# Side-chain swaps in a nanobody against a YbaB/EbfC family protein

The target was a YbaB/EbfC family DNA-binding protein from Microbacterium.

Target sequence: MLPDAEETIAQVEADARLTQERADKMPAFQAAMAEVRGSAYSAAKDVFVEVDATGRVTGLRLGDQAVARGARRLTQEILAVIAVAQDDVQEKALRRVSRLLGDDDPIVSELRAAASAPPVERTT

Starting nanobody, numbered sequentially rather than by an antibody scheme: QVQLVESGGGLVQAGGSLRLSCAASRSISSLILIGWYRQAPGKQRELVADIFEWGTTNYADSVKGRFTIARDNAKNTAYLQMNSLKPEDTAVYYCNAYDLDSSDNELWGQGTQVTVSS

Predicted structure:
């Protein structure tokens, strides 16, 4: 049985309503993402990093003891702390967006799925 | 000689609120990280919350949504607002801070007791 005109019209109207609801949420979502930050520090608490929602480093502080361990070690520690800060901002973004949009919103579902995905090993 | 002094602890019934204060002997605007740890009898000390100089906060999972950390540079004080307190929150709460501009960069308070009765 092919759907009649009323069923087709109802489906189009439902799709339009969902599109409008997403558009209505976009300003709050964009404001939240612009504000969210992630941070991390090294185990010795002498390397500190802040990142924004895109993963850009927006803050870096180093203590004298971290510098004293030498350039090679310091480089490795900075990169490791950046990675942890990037994980932190992803988690914070998910929580902020879930609070704003509800746990059942497709944006929240995609963010949660990305945060839980195992490492991509089969493509290499 | 830098000191952190906690206050605001005490006895409160479950569901109640307390606000802990941590006053520093020097400006807290120079402290990269200020945090609160707690230690219950027979347990290891655990991070409760911390706040970076640039404002980012972290919370232990057990306190998320109930506790809020903040800093007030004008009063040279950091605060931990504890709402919806549970008996499990009973512990000695310690203020901790890091000052990267000092040779002795880690600072601890002496602790304040928080007791939550059911």
């Amino acid at each position: 049985m092919l759907p009649d005109a009323e069923e087709t019209i109802a489906q189009v109207e439902a799709d339009a309503r969902l599109t409008q609801e997403r558009a209505d949420k976009m300003p709050a979502f964009q404001a939240a993402m612009a504000e969210v930050r992630g941070s991390a520090y090294s185990a010795a608490k002498d390397v500190f990093v802040e990142v924004d929602a895109t993963g850009r480093v927006t803050g870096l502080r180093l203590g004298d003891q971290a510098v004293a361990r030498g350039a090679r070690r310091l480089t490795q520690e900075i990169l490791a702390v950046i990675a942890v800060a990037q994980d932190d901002v992803q988690e914070k973004a998910l929580r902020r967006v879930s609070r704003l949009l509800g746990d059942d919103d497709p944006i929240v579902s995609e963010l949660r799925a990305a945060a839980s995905a195992p490492p991509v090993e089969r493509t290499t | 000689q830098v000191q952190l002094v906690e206050s605001g602890g005490g006895l409160v019934q479950a569901g109640g609120s307390l606000r802990l204060s941590c006053a520093a002997s020097r400006s807290i605007s120079s402290l990269i990280l200020i945090g609160w740890y707690r230690q219950a009898p027979g347990k290891q000390r655990e991070l409760v919350a911390d706040i970076f100089e640039w404002g980012t906060t972290n919370y232990a999972d057990s306190v998320k949504g109930r506790f809020t950390i903040a800093r007030d540079n004008a009063k040279n004080t950091a605060y931990l607002q504890m709402n919806s307190l549970k008996p499990e929150d009973t512990a000695v709460y310690y203020c901790n801070a890091y000052d990267l501009d000092s040779s002795d960069n880690e600072l601890w308070g002496q602790g304040t007791q928080v007791t939550v009765s059911s």

All structures and effects of swaps were predicted by computation, not measured.

## Variant 1: Y to L at position 98, L to A at position 100

In the starting design, the first baseline, CDR3 residue Y98 hydrogen-bonded to target K45 and lay against it. Binder L100 rested on target F48, R61 and G63.

The swaps were predicted to be very unfavorable for binding. No reliable complex emerged, perhaps because the smaller side chains left this patch poorly covered.

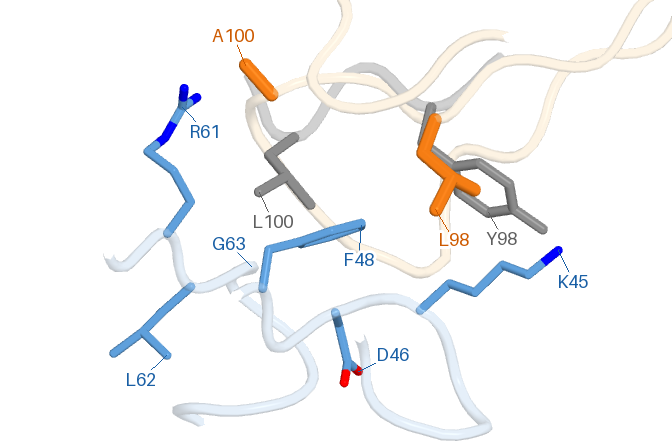
The swaps Y to L at position 98 and L to A at position 100 are overlaid on the baseline pose, old side chains gray and new orange, with target K45, F48 and R61 blue. Throughout, dashed lines are the polar contacts of just the one model drawn; some don't hold up in repeat predictions, and the text doesn't count them.

## Variant 2: I to F at position 32, F to A at position 52

Binder I32, in CDR1, touched target F48 and R61, while F52, in CDR2, covered target S39, A40, Y41 and F48.

This variant's predicted affinity sank far below the baseline, and its placement was uncertain. Alanine may have left a hollow over the target strand, or the new ring may have crowded CDR1.

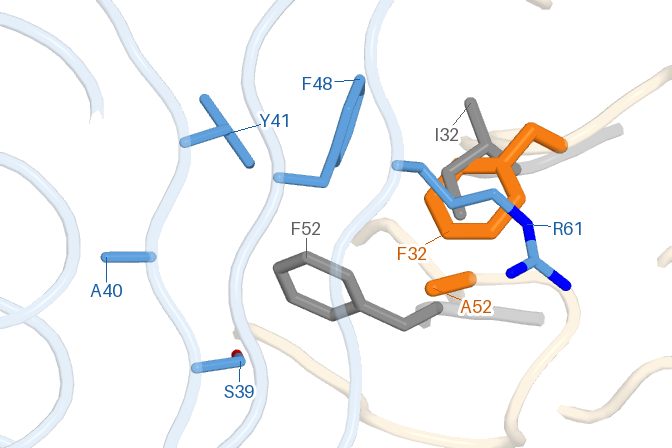
The swaps I to F at position 32 and F to A at position 52 appear with target Y41, F48 and R61.

## Variant 3: I to Y at position 32, W to K at position 54

Binder I32 met target F48 and R61. In CDR2, W54 hydrogen-bonded to target S39 and spread across F48, V49, E50, G59 and R61.

The swaps left a much weaker predicted binder, without a trustworthy pose. A thin, charged lysine probably could not replace a broad ring, especially near the positive target R61.

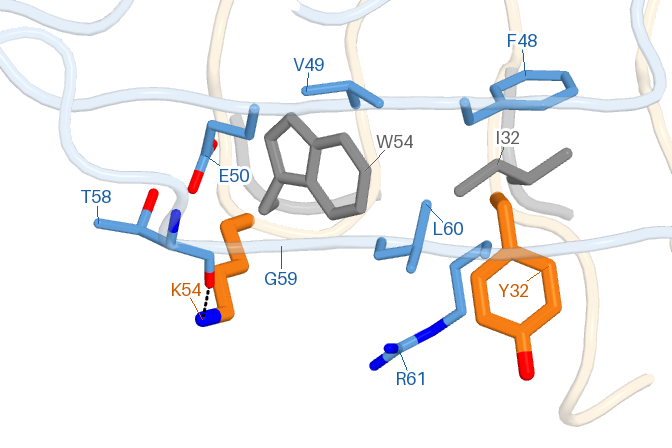
The swaps I to Y at position 32 and W to K at position 54 appear with target F48, E50 and R61.

## Variant 4: T to Y at position 56, T to E at position 57

In CDR2, T56 hydrogen-bonded to target S39 and E50, and T57 made a backbone hydrogen bond with target K92.

Given these swaps, the nanobody was expected to bind far worse. Its contacts were unresolved, but tyrosine may have been too long to put its hydroxyl where threonine's had been.

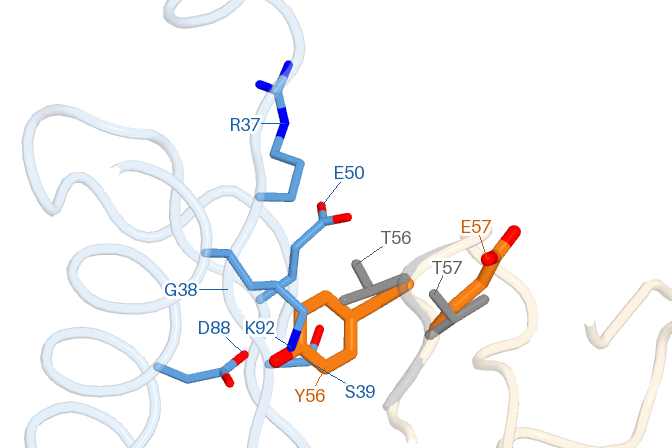
The swaps T to Y at position 56 and T to E at position 57 are overlaid on the baseline pose with target S39, E50 and K92.

## Variant 5: L to V at position 33, E to Y at position 53

CDR1 residue L33 leaned on target Y41 and F48, and CDR2 residue E53 formed a salt bridge with target R61.

The prediction was strongly unfavorable, with no dependable binding geometry. Losing the negative charge, shortening the hydrophobic side chain, or both could have been responsible.

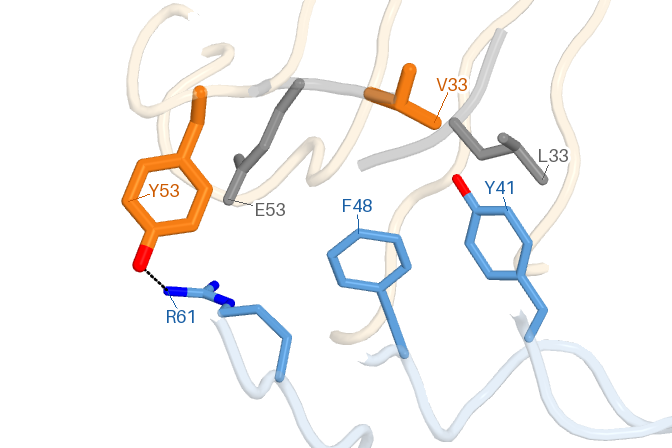
The swaps L to V at position 33 and E to Y at position 53 appear with target Y41, F48 and R61.

## Variant 6: Y to W at position 98, L to F at position 100

Binder Y98 engaged target K45, and binder L100 sat against target F48, R61 and G63.

Computed affinity fell well below the baseline, and the nanobody could not be placed reliably. Larger residues had now fared poorly here as smaller ones had, suggesting that shape mattered more than hydrophobic bulk.

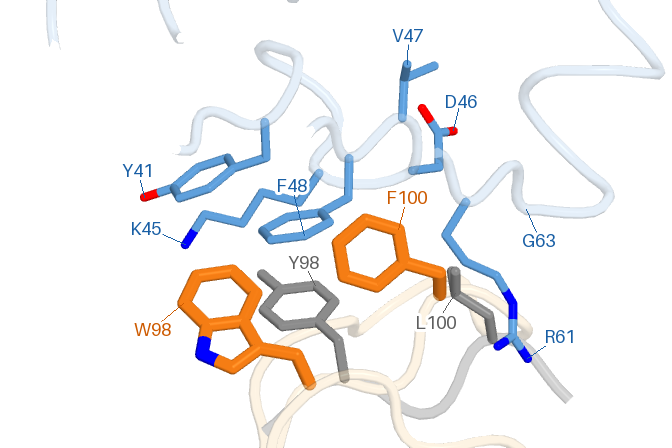
The swaps Y to W at position 98 and L to F at position 100 appear with target K45, F48 and R61.

## Variant 7: L to F at position 33, Y to R at position 98

Binder L33 contacted target Y41 and F48, while binder Y98 lay along target K45.

The pair made the nanobody a far weaker binder in the model, and its pose was doubtful. Arginine might have repelled target K45, or phenylalanine might have crowded the target's rings.

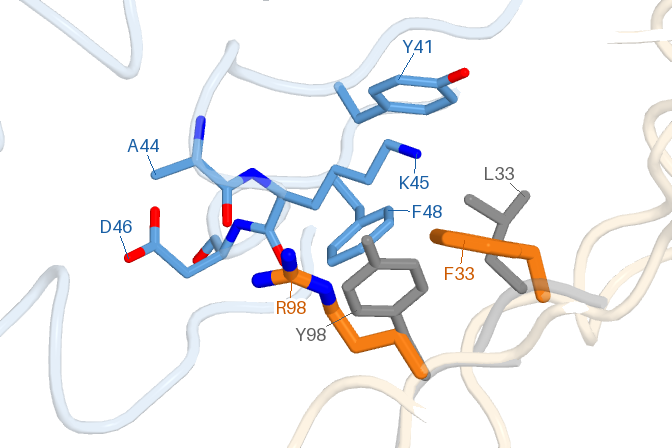
The swaps L to F at position 33 and Y to R at position 98 are overlaid on the baseline pose with target Y41, K45 and F48.

## Variant 8: D to L at position 50, Y to F at position 98

Binder D50, in CDR2, hydrogen-bonded to target Y41, as binder Y98 did to target K45.

With these swaps, much poorer binding was expected, and no credible complex formed. Neither new side chain could hydrogen-bond, a plausible cost that could not be assigned to either alone.

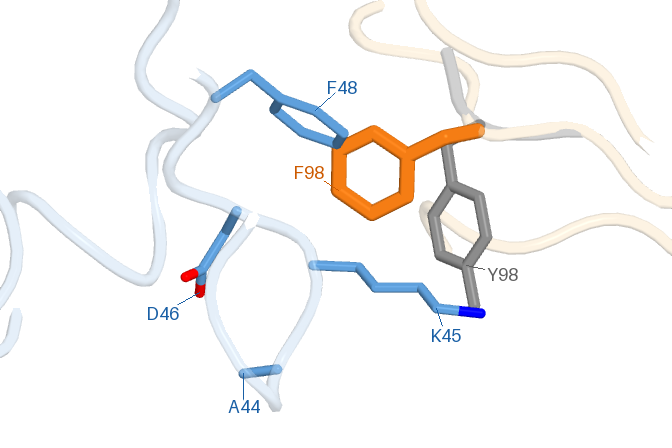
The swap Y to F at position 98 is overlaid on the baseline pose with target K45 and F48.

## Variant 9: I to Y at position 32, L to W at position 33

Both CDR1 residues touched target F48, with I32 also reaching target R61 and L33 target Y41.

The modelled effect was highly unfavorable, leaving the contacts undetermined. Adjacent large rings probably needed more room than this surface offered.

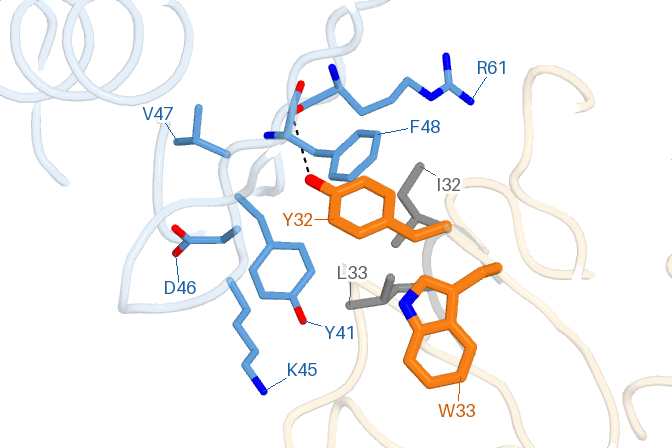
The swaps I to Y at position 32 and L to W at position 33 appear with target Y41, F48 and R61.

## Variant 10: S to N at position 30, N to Q at position 58

CDR1 residue S30 had no consistent target partner, and CDR2 residue N58 hydrogen-bonded to target K92.

Predicted affinity rose above the baseline, and both swaps were carried forward. Binder N30 only grazed target R61, binder Q58 brushed target Y41, and binder L100 lost touch with target G63. These contacts did not explain the gain.

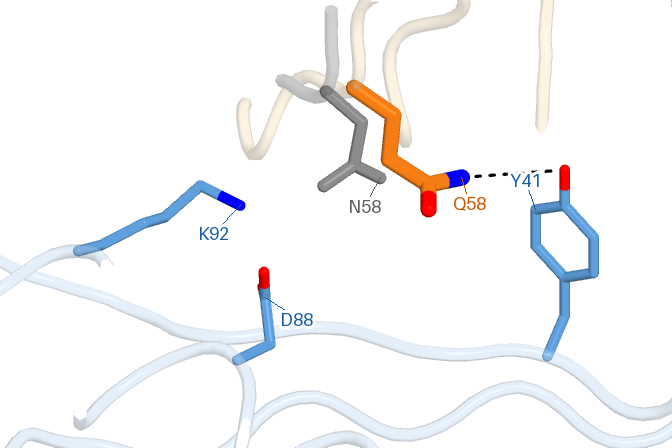
The swap N to Q at position 58 appears with target Y41, D88 and K92.

## Variant 11: L to F at position 31, I to A at position 32

In CDR1, L31 made no lasting contact, while I32 lay against target F48 and R61.

The swaps left a stronger predicted binder, which became the baseline. Binder F31 still lacked a regular partner, and A32 kept only target F48. Target R61 gained a backbone hydrogen bond with binder N30 and a salt bridge with binder D101, while binder L100 regained target G63. Alanine may have freed room for R61 to meet polar partners, though F31 could also have reshaped the loop.

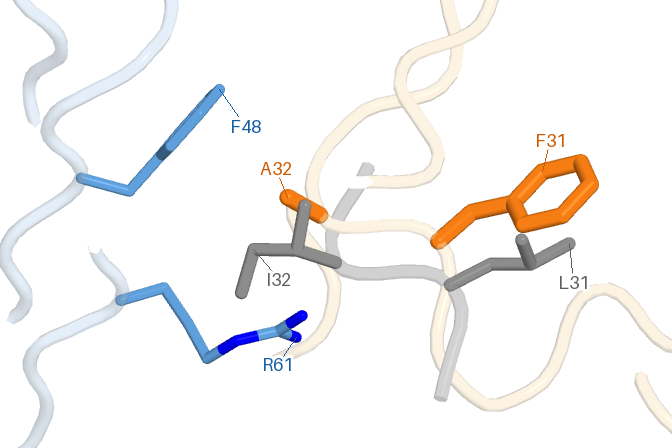
The swaps L to F at position 31 and I to A at position 32 appear with target F48 and R61.

## Variant 12: A to F at position 32, Y to N at position 98

Binder A32 touched target F48, and binder Y98 now rested on target K45 without a hydrogen bond.

Given these swaps, the nanobody was predicted to bind far worse. Binder F32 contacted target F48 and R61, but R61 lost its links to binder N30 and D101. Target K45 stayed against binder N98 and gained a hydrogen bond with binder N96 and a salt bridge with binder E106. Bulk at position 32 plausibly displaced R61's partners, at a cost those gains did not repay.

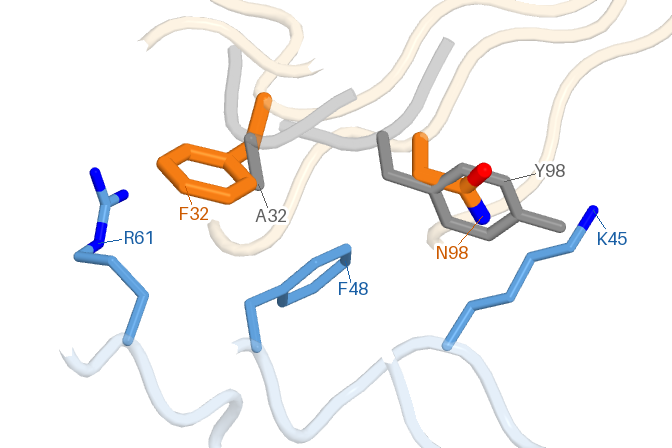
The swaps A to F at position 32 and Y to N at position 98 appear with target K45, F48 and R61.

## Variant 13: F to A at position 52, Q to N at position 58

Binder F52 covered target S39, A40, Y41 and F48. In this baseline, binder Q58 hydrogen-bonded to the backbone of target S39.

The computed result was very unfavorable. Binder N58 hydrogen-bonded to target S39 and K92, but A52 made no persistent contact and binder T56 lost its hydrogen bond to S39. As in variant 2, the missing ring was a likely cause, though never tested alone.

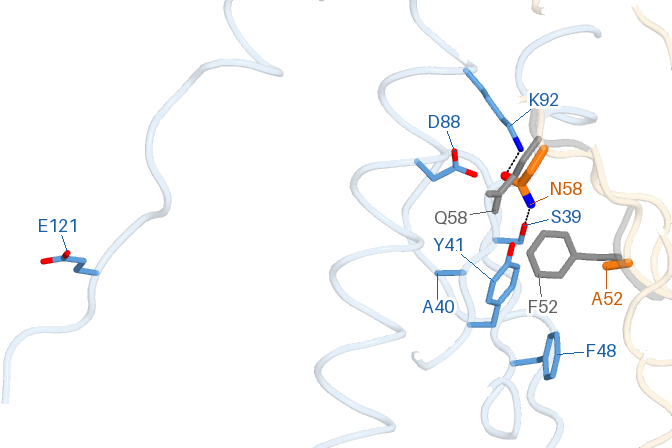
The swaps F to A at position 52 and Q to N at position 58 appear with target S39, Y41, F48 and K92.

## Variant 14: F to W at position 52, L to W at position 100

Binder F52 and L100 shared target F48, the former extending over S39 to Y41 and the latter to R61 and G63.

Modelled affinity dropped far below the baseline, with no convincing pose. Tryptophan may have been too large at either site.

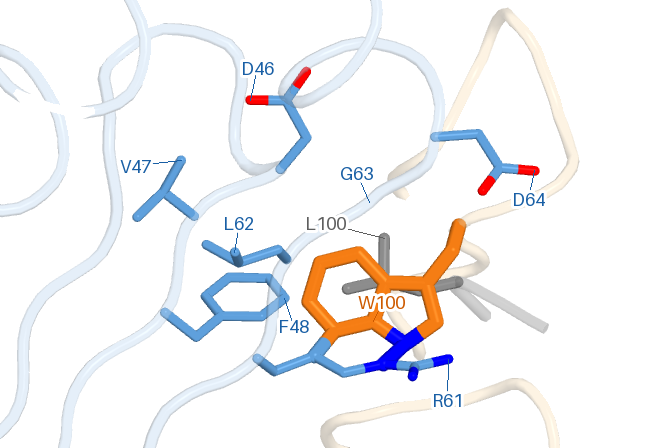
The swap L to W at position 100 appears with target F48, R61 and G63.

## Variant 15: W to R at position 54, Y to Q at position 98

Binder W54 lay across target F48, V49, E50 and G59, and binder Y98 against target K45.

The swaps left a much weaker predicted binder whose position was unclear. Flexible polar chains probably could not reproduce the packing of flat rings.

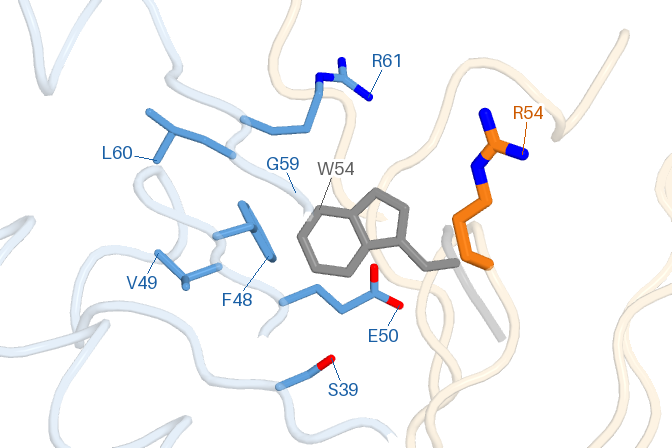
The swap W to R at position 54 is overlaid on the baseline pose with target F48, E50 and R61.

## The final design and the target's preferences

Variant 11 was best overall, carrying N30, F31, A32 and Q58. It was predicted to bind far better than the start, with moderate confidence in its interface.

Final sequence: QVQLVESGGGLVQAGGSLRLSCAASRSISNFALIGWYRQAPGKQRELVADIFEWGTTQYADSVKGRFTIARDNAKNTAYLQMNSLKPEDTAVYYCNAYDLDSSDNELWGQGTQVTVSS

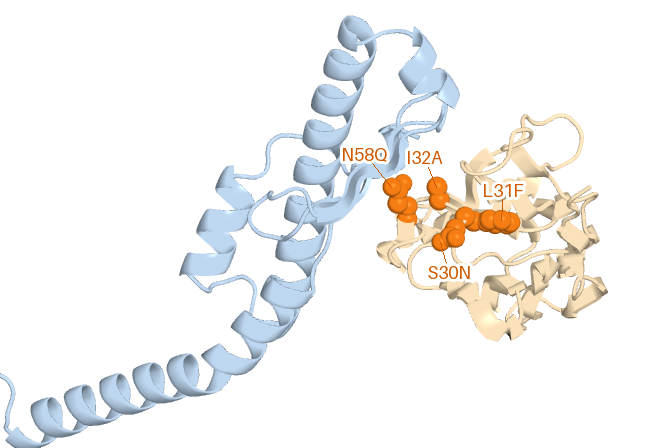
The final complex shows the target in pale blue and the binder in pale orange, with side chains changed from the start as orange spheres.

The predictions favored closely fitted hydrophobic cover around target F48 and Y41: aromatic binder residues at 52 and 54, and leucines at 33 and 100. They favored a small residue at binder position 32, with N30 and the acidic E53 and D101 engaging target R61. The preferred design also held hydrogen bonds from binder Y37 to target K45, binder D50 to target Y41, binder T56 and Q58 to target S39, and binder T57 to target K92, with binder Y98 resting on K45.

Since swaps always came in pairs, each positional preference remained an inference. On the binder, the predictions argued against large rings at 32, 33, 56 or 100, shrinking or enlarging F52, positive charge at 54 or 98, and removing the acids at 50 or 53.